The site on chloramphenicol phosphotransferase asks a binder to cover small nonpolar patches scattered among charged side chains, on a surface made of helices and a polar loop. The binder is a 63-residue minibinder that meets this surface with two helices. All structures and outcomes here are computed, so statements about binding describe predicted interface quality and have not been tested experimentally.

Target sequence: MVTQVIVLNGGSSSGKSGIVRCLQAVLPDPWLAIGVDTLVDAMPAAMRASDAGITFAPDGGVSVGPAFGALQAAWMEGVAAMVRAGARVIVDDVFLGGGGSQQRWRGPLGGLGVLWVGVRCDREVAAGREVARGDRVPGMAAAQAELVHQGVAYDLEVDTTHTESLACARAIAAHLA

Starting binder: MTEEEDKISYAELFVLYRAQFRELDRLGAAGDLDNYAVLEREAWATFYEIFGIQERFEERAKQ

Co-folded model of the target and the binder:
Amino acid sequence: MVTQVIVLNGGSSSGKSGIVRCLQAVLPDPWLAIGVDTLVDAMPAAMRASDAGITFAPDGGVSVGPAFGALQAAWMEGVAAMVRAGARVIVDDVFLGGGGSQQRWRGPLGGLGVLWVGVRCDREVAAGREVARGDRVPGMAAAQAELVHQGVAYDLEVDTTHTESLACARAIAAHLA
Amino acid sequence: MTEEEDKISYAELFVLYRAQFRELDRLGAAGDLDNYAVLEREAWATFYEIFGIQERFEERAKQ
């Protein structure tokens, strides 16, 4: 099966964005980068502090409500539609429901060539990156580091604790070849 | 390293790392992998210095 979709799952500050940039540059064909952050940024601002939308707690917890869930489901169908139309897509996601989040993707992506990639990073290192960047709600990295991987089945795992983004991207690209 | 030295180094490294991080995003988006690889190695070294200082701050706070 030819890979048409690369799904990267990892916690906040696990290095997914660097890997995505490097993948787009390393892969010989053009790949669209579509991330869950793009979905959040596309929503009305009122959704970000609404119980029905998405809420970022001071302790780093992330809660999603039914309006967010409905838009996310539509977004997943949209990604699948792009791929069926001939696009190659890198999805940058955070599986807050672990294996349940993966299962929500399996329906829309049914029959497509999907590579499931786990992006791991030690909790303390990810938390350190979060602090050093200063552009995220504190605590998300620590809360998500292990949670997002629970019950997820991967084809490939990379660990950014000691491996640079370019090297991770090359490992993923080599797995496609 | 003294606490005062760490505070000064941390402030300087923090500014540097954030500049490196922004430039890495630009280089990656441009597909300039040769310069990306060089800068990523530098940013990695900068991060480890910051991380070491963060650990020392936390250790001092336990005392």

Each variant is compared with the parent sequence, meaning the best design so far. Mutations are always in the binder and are carried forward only where stated.

## Y17R

Y17R scores far below the parent sequence. Tyr17, on the first helix, rests against target Ala132, and with arginine the binder cannot be placed reliably. A flexible, charged side chain is probably a poor substitute for a ring over alanine's methyl group.

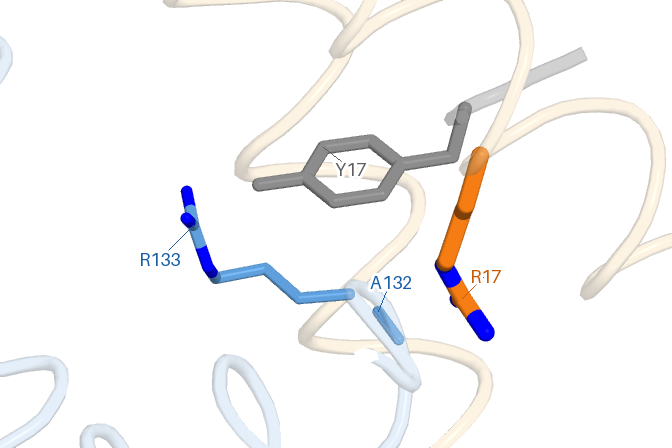
Y17R beside target Ala132 and Arg133, with the old side chain gray, the new one orange and target residues blue. Only one of the repeated predictions is pictured each time, with dashes for its possible hydrogen bonds; the description keeps to bonds found in a majority of the models.

## Q54I

Q54I is predicted to be deleterious. Gln54, on the second helix, only grazes target Gly128, Val131 and Ala132, yet isoleucine leaves the binding mode uncertain. Such light contacts do not readily explain the loss.

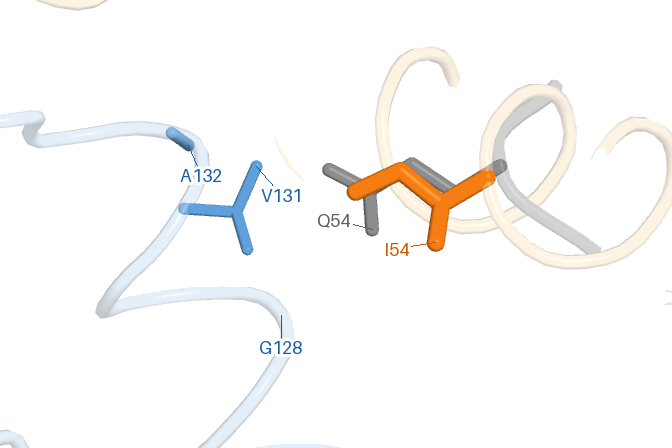
Q54I near target Gly128, Val131 and Ala132.

## Y17F and F21G

Together, Y17F and F21G score far below the parent sequence. The original rings cover target Ala132 and Arg133, respectively, and the variant yields no dependable complex. Glycine removes a packing surface and tends to destabilize helices, but its effect cannot be separated from the loss of the tyrosine hydroxyl.

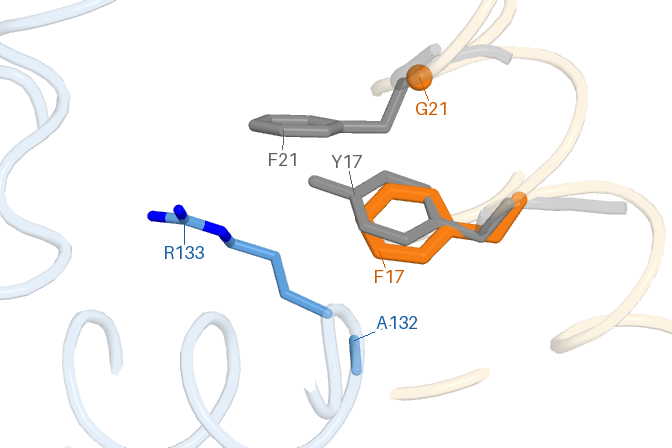
Y17F and F21G overlaid on the parent pose, with target Ala132 and Arg133.

## Y36I and W44Y

Pairing Y36I with W44Y is predicted to be strongly deleterious. Binder Tyr36 lies against target Cys22 and Leu166, while Trp44 spans the target loop from Thr161 to Glu164. Both side chains shrink, and either change could account for the variant's poorly defined placement.

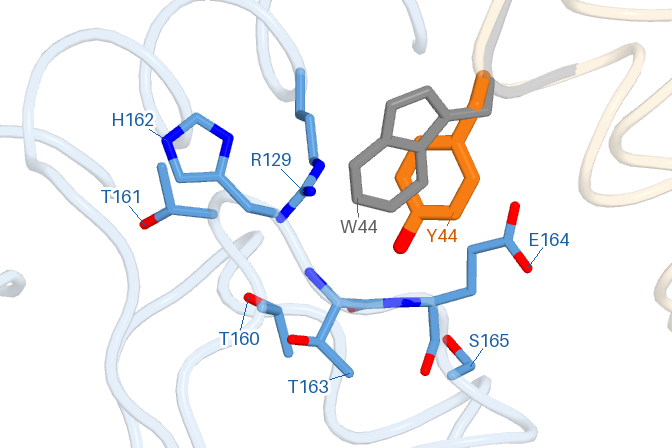
W44Y overlaid on the parent pose, with target Arg129 and Thr160 through Ser165.

## R41L

With R41L, the design scores far below the parent sequence. Binder Arg41 only brushes target Glu164, but the leucine variant has no convincing docked arrangement. The positive charge may offset the crowding of two acids, binder Glu40 and target Glu164.

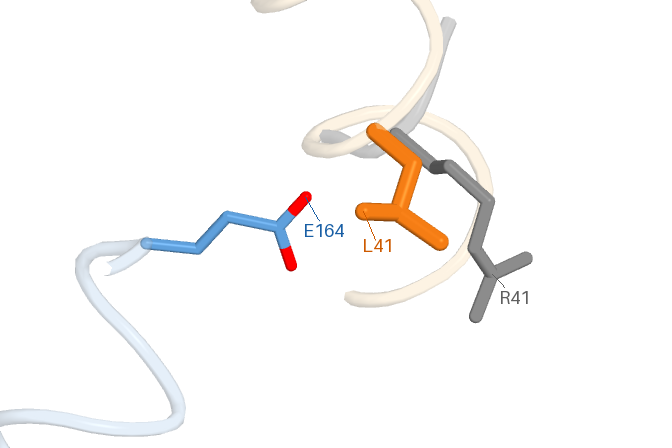
R41L overlaid on the parent pose, near target Glu164.

## Y36W and F47E

The combination of Y36W and F47E is predicted to be highly deleterious. Binder Phe47 covers target Val125, Gly128 and Arg129, where glutamate would probably be costly to bury. Tryptophan might also crowd the space Tyr36 occupies by target Cys22 and Leu166. The complex is uncertain, and neither mutation can be singled out.

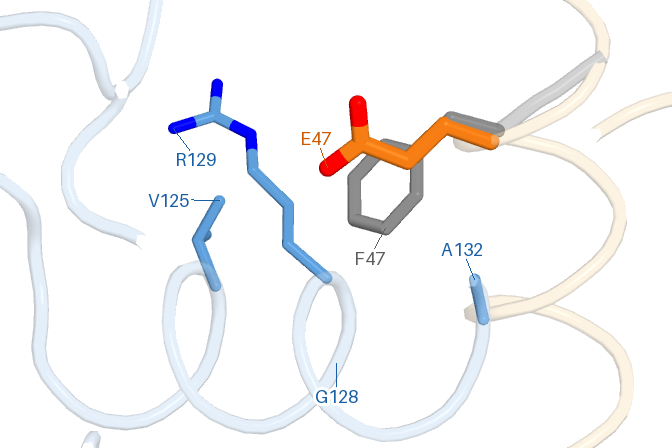
F47E overlaid on the parent pose, with target Val125, Gly128, Arg129 and Ala132.

## L33I

L33I is predicted to be neutral. Like leucine, isoleucine on this part of the second helix touches target Ala25 and Leu166, but it trades Val26 for Cys22. Target Leu166 also loses its contact with binder Tyr36 and its backbone hydrogen bond to binder Glu40. Equal hydrophobic bulk appears sufficient despite these shifts.

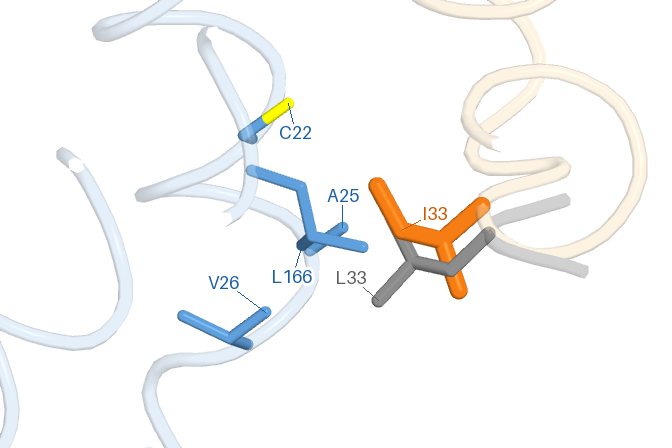
L33I among target Cys22, Ala25, Val26 and Leu166.

## Q54Y

Q54Y scores far below the parent sequence. Glutamine's glancing approach to target Gly128, Val131 and Ala132 gives way to an unresolved interface. Since isoleucine also loses ground, this position may prefer a slender polar side chain.

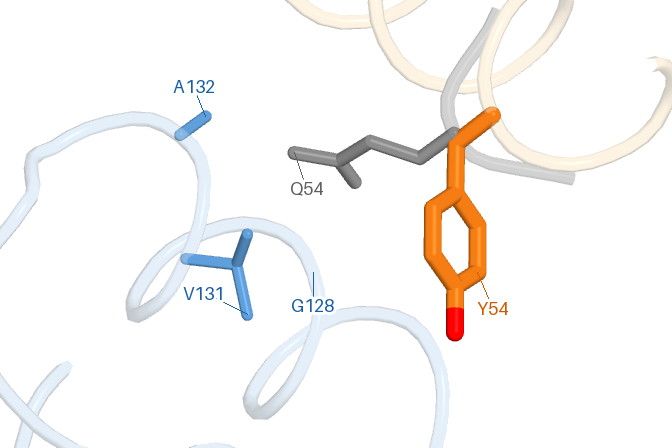
Q54Y near target Gly128, Val131 and Ala132.

## F21W

The F21W mutation is predicted to be deleterious. Phe21, on the first helix, lies along target Arg133, and the tryptophan variant cannot be positioned with confidence. Although tryptophan often stacks well with arginine, its larger ring system may not fit here.

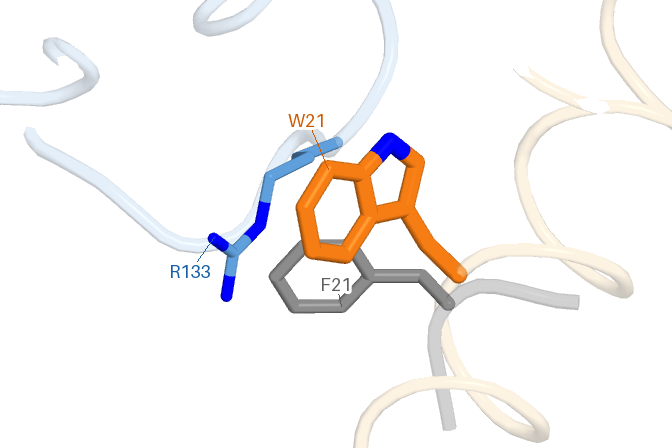
F21W beside target Arg133.

## R18N

R18N scores far above the parent sequence and is carried forward. Arg18, on the first helix, hydrogen-bonds to the backbone of target Ala132 and Arg133. Asparagine keeps the Ala132 bond and bonds to the Arg133 side chain instead.

Elsewhere, binder Phe47 gains contact with target Ala132, and binder Gln54 settles against target Gly128, hydrogen-bonding to its backbone. A short, neutral residue plausibly allows a closer approach while removing a positive charge next to a target arginine.

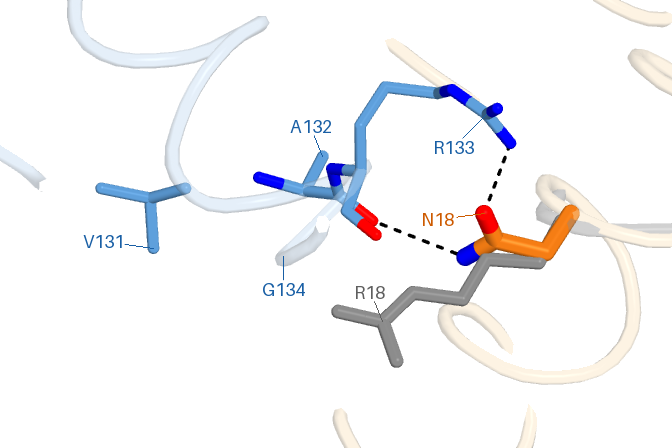
R18N beside target Val131, Ala132, Arg133 and Gly134.

## N18Q and F51M

N18Q with F51M is predicted to be strongly deleterious. In the parent sequence, Asn18 bonds to target Ala132 and Arg133, and Phe51 covers target Glu124, Val125 and Gly128. No trustworthy arrangement emerges for the variant. The longer amide could misplace the hydrogen bonds, methionine could lack the necessary flat face, or both.

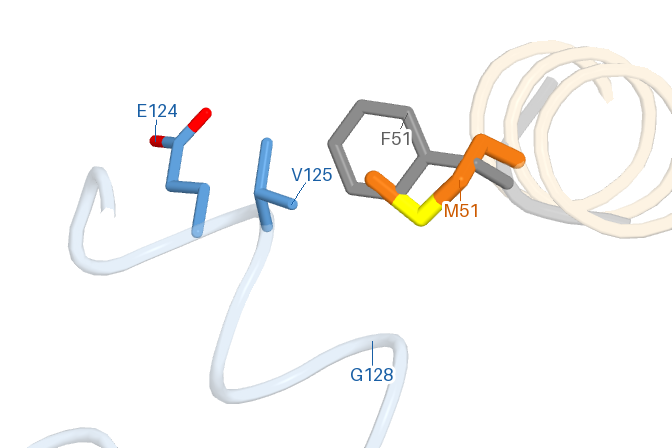
F51M near target Glu124, Val125 and Gly128.

## G28W

The G28W variant scores far below the parent sequence. Gly28, on the first helix, sits just within reach of target Arg21 and Ala25. Tryptophan leaves the binder's placement in doubt, suggesting that the gap is too small for an indole.

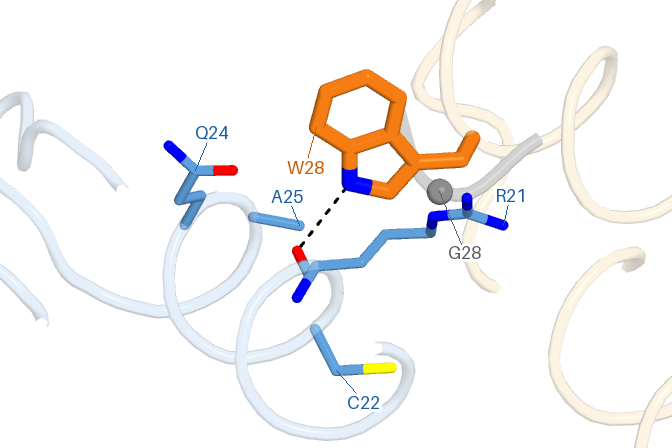
G28W near target Arg21, Cys22, Gln24 and Ala25.

## G28V

G28V scores about level with the parent sequence, which stays unchanged. Valine reaches across to target Arg21 and Cys22, and binder Glu40 no longer sits close to the like charge of target Glu164. A small branched side chain seems to fit, though these changes bring no clear predicted gain.

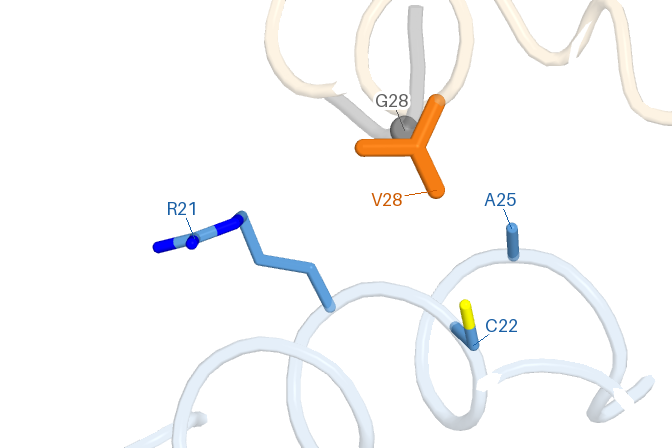
G28V beside target Arg21, Cys22 and Ala25.

## L33V

L33V is predicted to be deleterious. Leucine touches target Ala25, Val26 and Leu166, whereas valine retains only Leu166. Given that isoleucine is tolerated, valine is probably one carbon too small to bridge the two target helices.

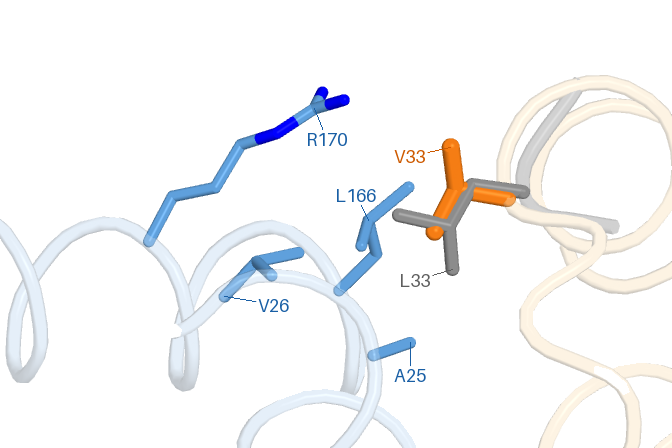
L33V among target Ala25, Val26, Leu166 and Arg170.

## F21L and G28V

F21L and G28V together score above the parent sequence, and both are kept. Leu21 preserves the contact with target Arg133, Val28 meets target Arg21 and Cys22, and binder Tyr48 gains contact with target Val125. Binder Asn18 loses its bond to target Arg133, while binder Glu40 is again relieved of the nearby charge of target Glu164.

Because G28V alone is neutral in the same background, the gain seems to require Leu21, either by itself or in cooperation with Val28.

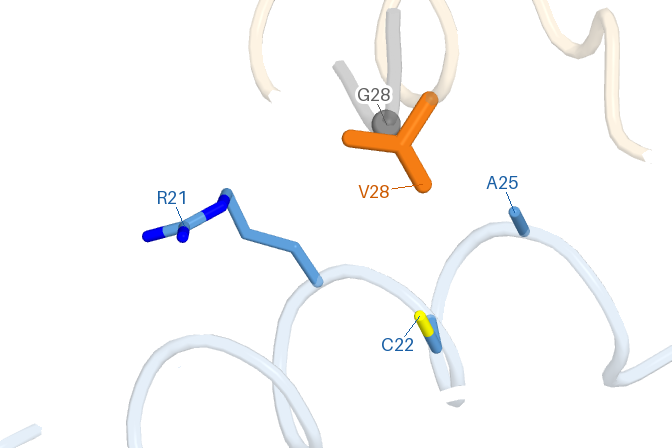
G28V in the double variant, with target Arg21, Cys22 and Ala25.

## E40Q

E40Q scores below the parent sequence. Glu40, on the second helix, hydrogen-bonds to the backbone of target Ser165 and Leu166. Glutamine still contacts target Glu164 and Ser165 but keeps only the Leu166 bond, and binder Leu33 loses touch with Leu166. These backbone groups begin a target helix, where exposed NH groups likely favor a carboxylate's charge and two acceptor oxygens.

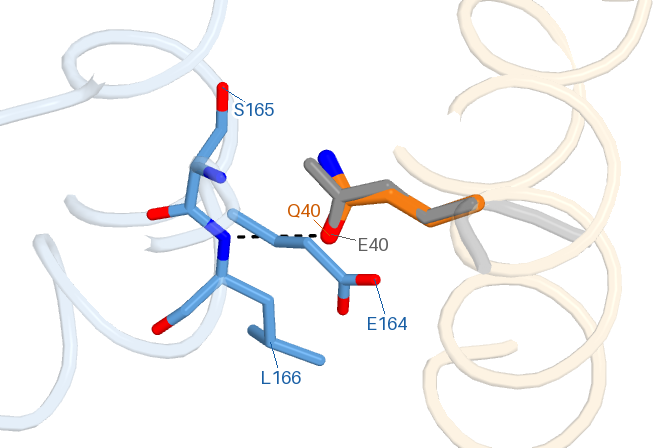
E40Q beside target Glu164, Ser165 and Leu166.

## W44M

W44M is predicted to be beneficial and is retained. Methionine gives up tryptophan's contact with target Thr161 but stays against His162, Thr163 and Glu164. The contacts alone do not explain the gain, though a flexible chain may follow this loop more easily than a rigid ring.

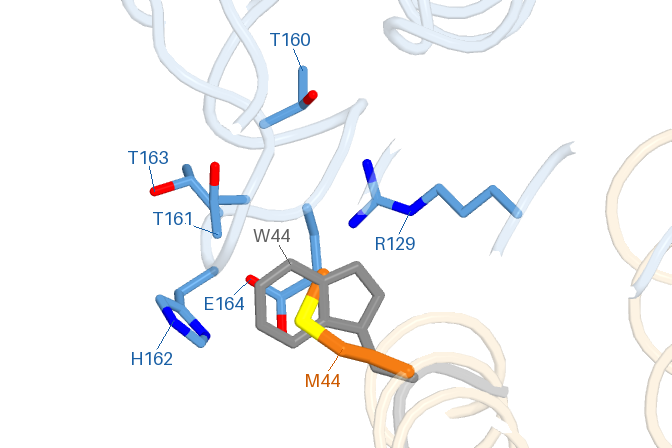
W44M with target Arg129 and Thr160 through Glu164.

## What the predictions favor

The best design carries R18N, F21L, G28V and W44M. It scores far above the starting binder, and its interface is predicted with confidence.

Final binder: MTEEEDKISYAELFVLYNAQLRELDRLVAAGDLDNYAVLEREAMATFYEIFGIQERFEERAKQ

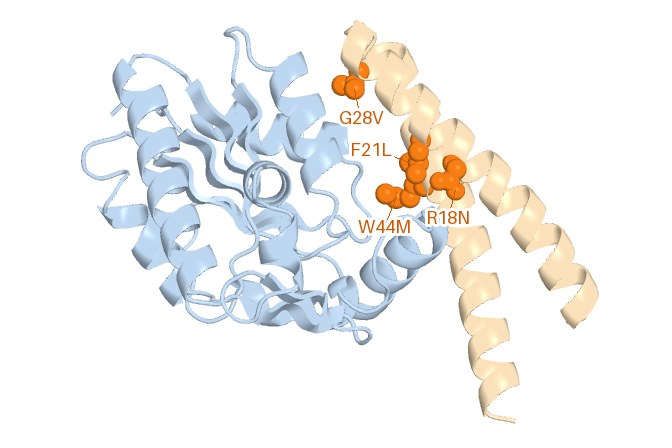
The final complex, with the target pale blue, the binder pale orange and side chains that differ from the start as orange spheres.

On the binder's first helix, the predictions favor a short, neutral hydrogen-bonding residue, Asn18, at the backbone of target Ala132, with the rings of Phe14 and Tyr17 against that same alanine. Moderate aliphatic side chains suit the target's arginines, with binder Leu21 at target Arg133 and binder Val28 at target Arg21.

On the second helix, they favor leucine-sized bulk at position 33, which joins Tyr36 around target Leu166. They also favor a carboxylate at 40 for the backbone of target Ser165 and Leu166, and flexible methionine at 44 along the loop. Binder Phe47, Tyr48 and Phe51 cover the target helix around Val125, and binder Gln54 bonds to the backbone of target Gly128.

The predictions disfavor tryptophan at binder positions 21 and 28, arginine at 17 and 18, valine at 33, and isoleucine or tyrosine at 54. They also argue against removing charge through E40Q or R41L, even though Arg41 makes little direct contact with the target.